An isoleucine on a β-strand, lying between two glutamates, marks this site on an archaeal sulfur transfer protein involved in thiamine biosynthesis. The binder is a nanobody of 124 residues. All structures and effects described here come from computation, and none from experiment.

Target sequence: MKVKVKVSLVGFEPKEKELILEENSTYLDILNIFSINPESVLILKDGSPVPLDDVVEEGEIKIMKVISGG

Starting nanobody: QVQLVESGGGLVQPGGSLRLSCAASGFTSSIKIMAWFRQAPGKEREGVSWLSIDDGDTTYVDSVKDRFTISRHNANNTVYLQMNMLKPEDTAIYYCAAIKLKVFIVTSDDYDYWGQGTQVTVSS

Numbering runs sequentially along each chain and follows no antibody scheme. That isoleucine is the target's Ile20. The binder's CDR3 loop lies along its strand, with backbone hydrogen bonds from Phe104 to target Ile20 and from Val106 to target Glu18. CDR3 also reaches the target's helical Ile33 and Phe34, while CDR2 meets target Lys2. Each round makes substitutions in the best binder so far, called the template.

How do valine 103 to leucine and phenylalanine 104 to tyrosine affect affinity? Predicted affinity decreases sharply. In the template, Val103 rests against target Leu19 and Ile33, and Phe104 against Lys2 and Ile20. The variant cannot be placed reliably on the target. Both side chains grow, so crowding is plausible, but neither can be blamed alone.

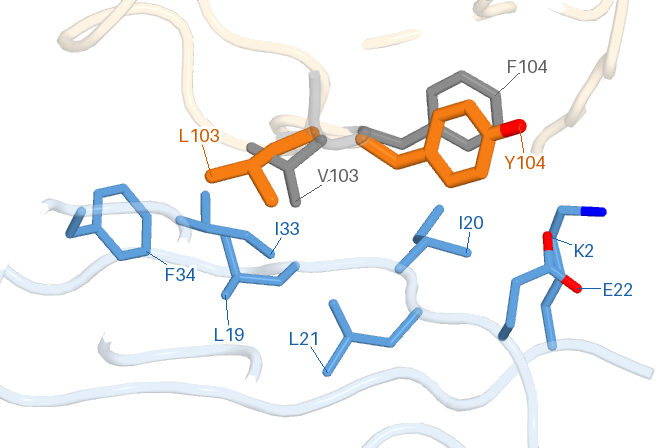
Valine 103 to leucine and phenylalanine 104 to tyrosine are overlaid on the template's pose, with old side chains gray, new ones orange, and target residues including Ile20 and Ile33 blue. Each close-up shows one of several predicted models, with close polar atoms joined by dashes; some don't hold up in repeat predictions, and the text doesn't count them.

Is binding tighter, looser or the same with threonine 107 to alanine and aspartate 110 to glutamate? Much looser, by prediction. In CDR3, Thr107 hydrogen-bonds to the backbone of target Glu18, and Asp110 forms a salt bridge with target Lys17. No dependable complex emerges afterward. Alanine lacks the hydroxyl, and glutamate may carry its charge too far out.

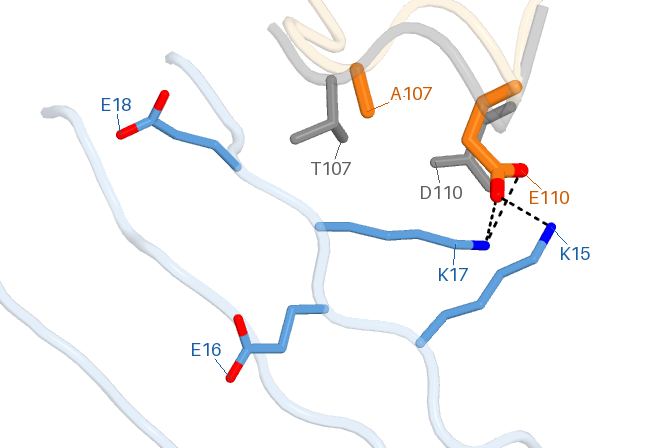
Threonine 107 to alanine and aspartate 110 to glutamate appear beside target Lys17 and Glu18.

What do phenylalanine 104 to leucine and valine 106 to lysine do to binding? They are predicted to impair it severely. Both original residues pair with the target strand and touch its Ile20, whereas the variant's position is uncertain. Losing a flat ring and a strand-favoring valine may undermine that pairing.

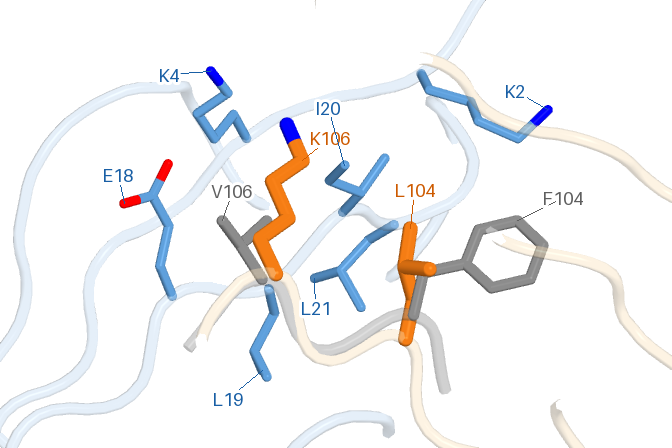
Phenylalanine 104 to leucine and valine 106 to lysine are overlaid on the template's pose near target Lys2, Glu18 and Ile20.

What is the effect of leucine 101 to phenylalanine and phenylalanine 104 to tryptophan? Computed affinity falls steeply. Leu101 in CDR3 leans on target Phe34, and Phe104 on Lys2 and Ile20. Although both replacements are hydrophobic, no convincing fit is found, perhaps because one or both rings need too much room.

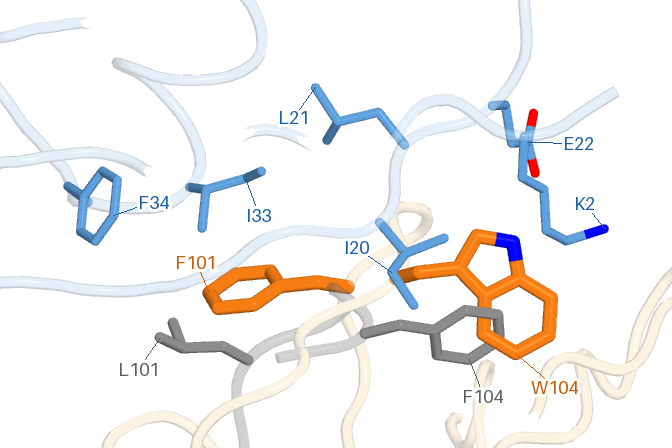
Leucine 101 to phenylalanine and phenylalanine 104 to tryptophan are shown with target Lys2, Ile20 and Phe34.

Do isoleucine 99 to serine and serine 108 to threonine tighten binding, loosen it or leave it alone? Predicted binding is tighter, and both substitutions enter the template. Neither CDR3 position holds a lasting target contact, before or after. Nearby, Thr107 gains packing against target Lys17, while Asp110 loses that packing but keeps its salt bridge. The loop may settle differently, though the contacts give no direct explanation.

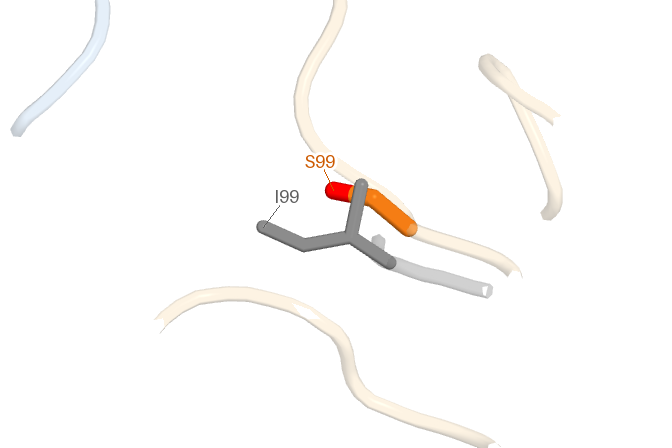
Isoleucine 99 to serine is shown with no target residue near enough to draw.

What happens to binding with valine 103 to isoleucine and threonine 107 to asparagine? It is greatly impaired in the model. Val103 touches target Leu19 and Ile33, and Thr107 now combines its Glu18 hydrogen bond with packing on Lys17. The variant has no trustworthy placement. Extra bulk at 103 or a repositioned polar group at 107 could be responsible.

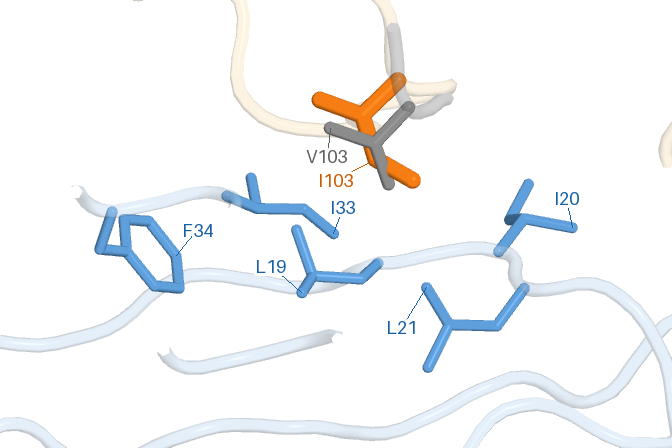
Valine 103 to isoleucine appears beside target Leu19, Ile33 and Phe34.

How does affinity respond to serine 52 to asparagine and lysine 102 to proline? Predicted affinity increases, and both are carried forward. Position 52 in CDR2 makes no persistent target contact as either residue, and position 102 in CDR3 only grazes target Ile33 in both forms. Val103 even loses its contact with target Leu19, so contacts do not explain the gain. Proline restricts the backbone and might steady the loop, but its contribution is not isolated.

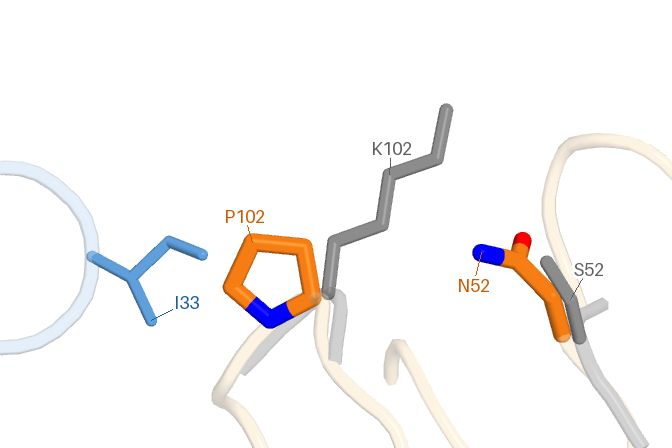
Serine 52 to asparagine and lysine 102 to proline are shown with target Ile33.

What is the verdict on threonine 59 to glutamine and valine 106 to threonine? Modelled binding is much looser. Thr59 in CDR2 touches target Lys2 and Ile20, while glutamine keeps only Ile20. Thr106 retains valine's contacts and adds a hydrogen bond to target Glu18.

Elsewhere, the backbone of binder Thr58 gains a hydrogen bond to Lys2, and Asp110 regains packing on Lys17. However, Thr107 stops packing against target Lys17 and Glu18, and binder Asp109 leaves target Pro14. The new hydrogen bonds apparently fail to repay the lost packing, possibly because polar groups must shed water to form them.

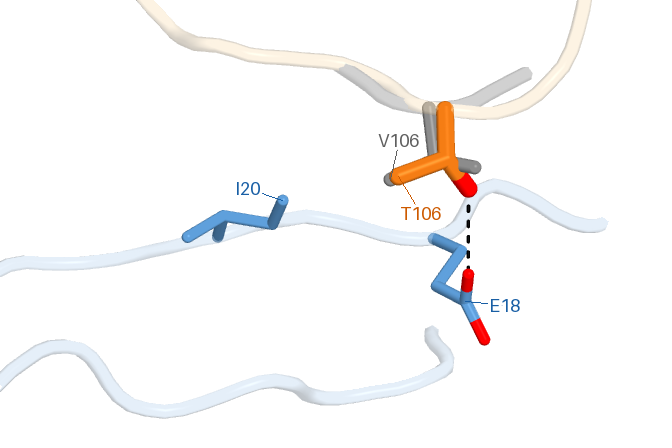
Valine 106 to threonine appears beside target Glu18 and Ile20.

What do phenylalanine 104 to tryptophan and valine 106 to tyrosine do to binding? They are expected to weaken it greatly. Phe104 and Val106 share target Ile20, and the enlarged pair yields no reliable bound arrangement. Bulkier side chains may hold the two backbones too far apart to pair.

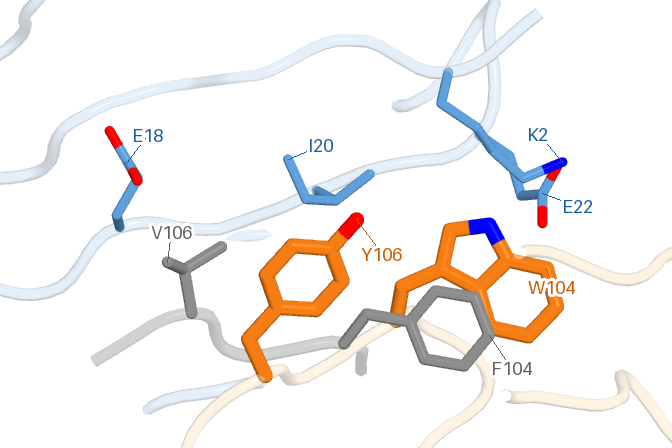
Phenylalanine 104 to tryptophan and valine 106 to tyrosine are shown with target Lys2, Glu18 and Ile20.

How do aspartate 57 to tyrosine and threonine 107 to histidine affect affinity? Computed affinity decreases sharply. Asp57 in CDR2 forms a salt bridge with target Lys2, although it also lies near the like-charged Glu22. Tyrosine removes the charge behind both attraction and repulsion, and histidine may not reproduce threonine's bond to the target's Glu18 backbone. The new complex is too uncertain to tell.

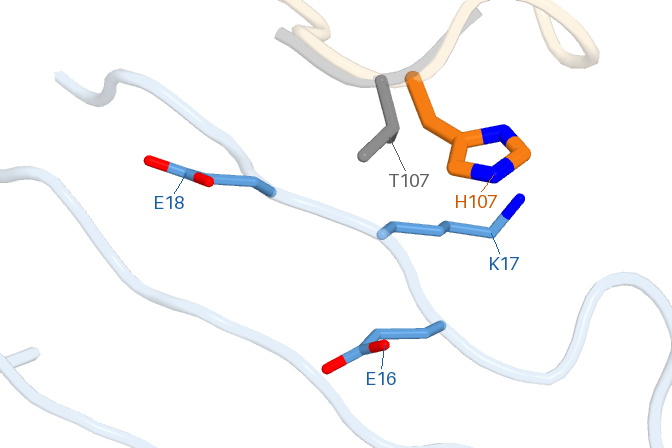
Threonine 107 to histidine is overlaid on the template's pose beside target Glu16, Lys17 and Glu18.

Is binding tighter, looser or the same with threonine 58 to valine and leucine 101 to phenylalanine? Far looser, by prediction. Thr58 only brushes target Lys2, Leu101 sits against Phe34, and the variant finds no clear seat. Phenylalanine at 101 has now featured in two losses, which suggests a poor fit without proving it.

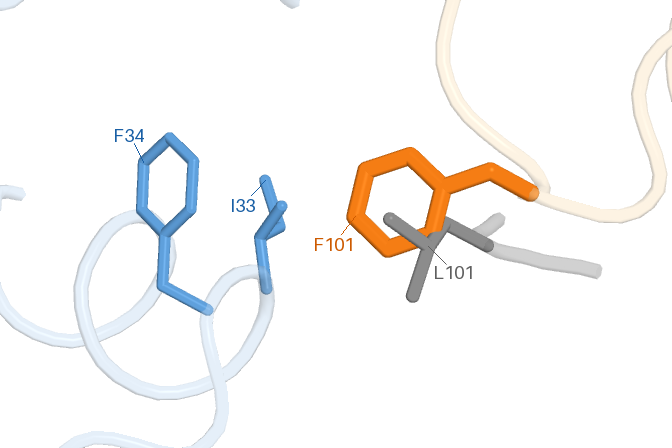
Leucine 101 to phenylalanine appears beside target Ile33 and Phe34.

What happens to binding with threonine 59 to valine and valine 106 to tyrosine? It is strongly impaired in the model. Both original residues touch target Ile20, and the variant's contacts cannot be assigned with confidence. Valine resembles threonine in shape, making the large tyrosine the likelier cause, though the hydroxyl lost at 59 may also matter.

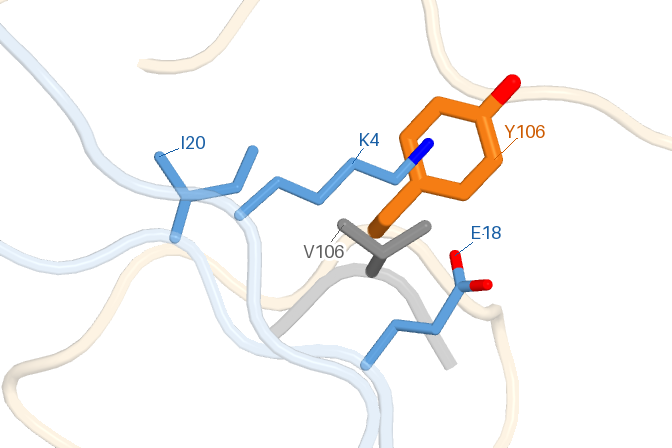
Valine 106 to tyrosine is shown with target Lys4, Glu18 and Ile20.

What is the effect of valine 106 to arginine and aspartate 110 to methionine? Predicted affinity drops steeply. Arginine could in principle pair with target Glu18, which Val106 touches, but no credible complex appears. Giving up valine's compact packing, the Asp110 salt bridge to target Lys17, or both probably outweighs any such attraction.

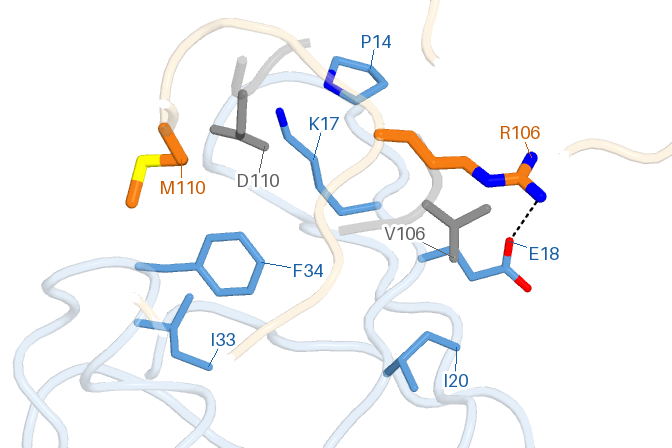
Valine 106 to arginine and aspartate 110 to methionine appear with target Lys17, Glu18 and Ile20.

What is the verdict on aspartate 109 to leucine and aspartate 110 to leucine? Computed binding is much looser. Asp109, which initially pairs with target Lys15, rests on Pro14 in this template, while Asp110 pairs with Lys17. The variant's placement is unresolved. Two nonpolar side chains seem a poor match for this lysine-bearing stretch.

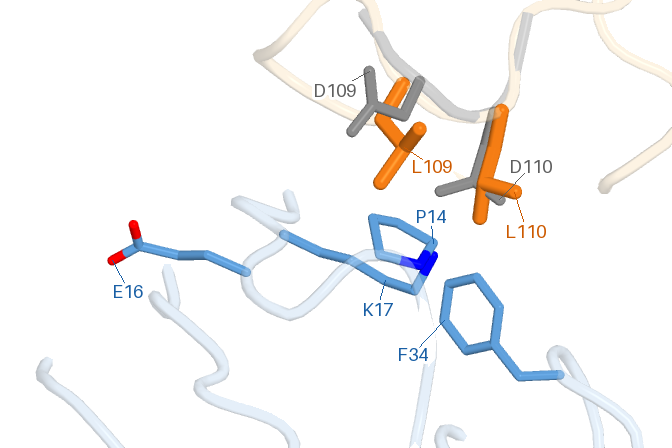
Aspartate 109 to leucine and aspartate 110 to leucine are overlaid on the template's pose near target Pro14 and Lys17.

What do phenylalanine 104 to tyrosine and aspartate 109 to asparagine do to binding? They are predicted to impair it. Tyr104 preserves the packing on target Lys2 and Ile20 and the backbone hydrogen bond, while Asn109 loses hold of Pro14. That lost contact or the missing charge may explain the decline, although a cost from tyrosine's hydroxyl cannot be excluded.

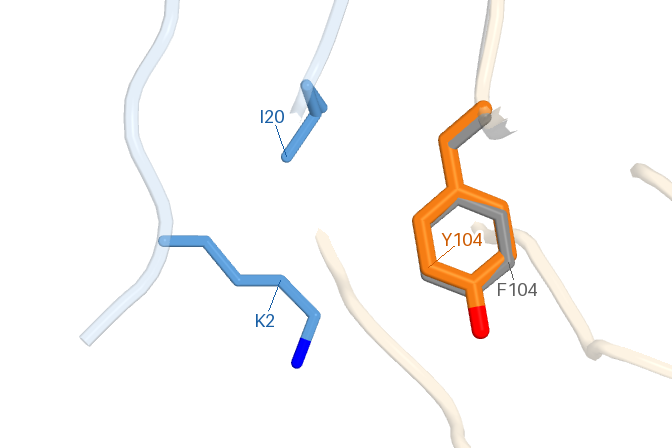
Phenylalanine 104 to tyrosine appears beside target Lys2 and Ile20.

How does affinity respond to valine 103 to glutamate and phenylalanine 104 to leucine? Modelled affinity decreases greatly. Val103 lies against target Ile33, and Phe104 against Lys2 and Ile20, but the variant has no well-defined binding position. A charge beside a hydrophobic patch is probably costly, as may be the loss of the ring.

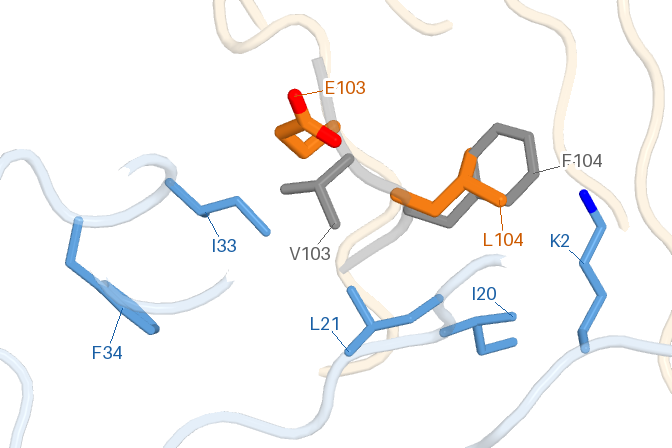
Valine 103 to glutamate and phenylalanine 104 to leucine are shown with target Lys2, Ile20 and Ile33.

Is binding tighter, looser or the same with phenylalanine 104 to leucine and aspartate 109 to asparagine? Much looser, by prediction. The template's contacts with target Lys2, Ile20 and Pro14 give way to an uncertain complex. The earlier variant with Tyr104 and Asn109 differs only at 104, yet stays in place and loses less. This suggests that a six-membered aromatic ring suits the surface better than leucine does.

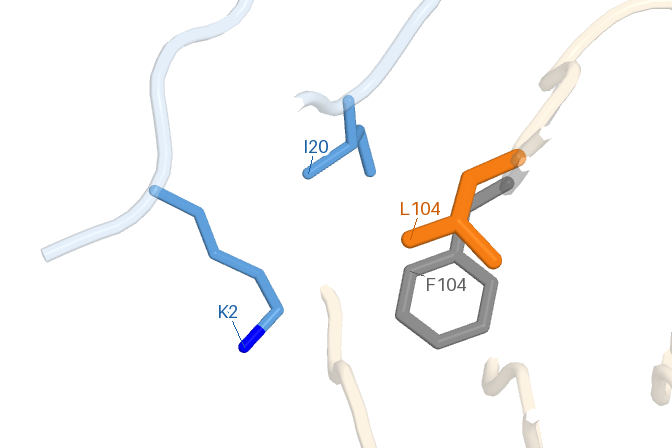
Phenylalanine 104 to leucine is overlaid on the template's pose beside target Lys2 and Ile20.

The best design carries serine 52 to asparagine, isoleucine 99 to serine, lysine 102 to proline and serine 108 to threonine. It is predicted to bind far better than the starting nanobody, with moderate confidence in the modelled interface.

Final nanobody: QVQLVESGGGLVQPGGSLRLSCAASGFTSSIKIMAWFRQAPGKEREGVSWLNIDDGDTTYVDSVKDRFTISRHNANNTVYLQMNMLKPEDTAIYYCAASKLPVFIVTTDDYDYWGQGTQVTVSS

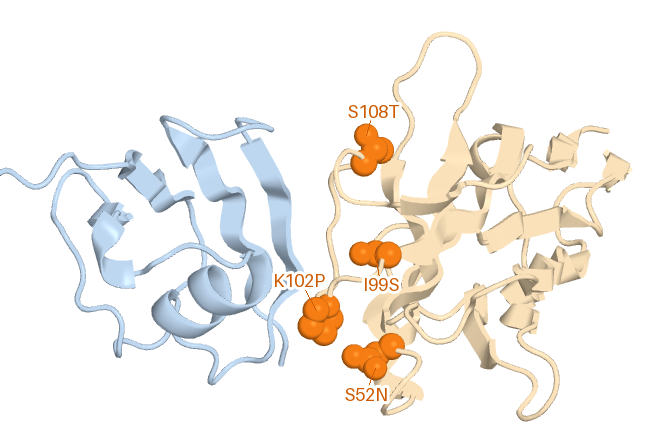
The final complex shows the target in pale blue and the binder in pale orange, with side chains that differ from the start as orange spheres.

The predictions favor a binder whose CDR3 pairs with the target backbone at Glu18 and Ile20, using phenylalanine at 104 and a compact valine at 106. They favor aliphatic side chains alongside: Leu101 on target Phe34, Val103 on Ile33, and Ile105 on Leu19 and Phe34. Binder Trp50 and Thr59 also cover Ile20, although Trp50, like Ile105, is never varied. The preferred polar partners are Thr107 for the target's Glu18 backbone, Asp57 for Lys2 and Asp110 for Lys17, with Asp109 beside Pro14.

The predictions discourage enlarging the packed side chains, placing charge at 103 or 106, and replacing the aspartates, though each warning rests on paired substitutions. Every round that alters a firm contact loses predicted affinity, so the favored approach is to keep those residues and vary nearby loop positions that touch the target little or not at all.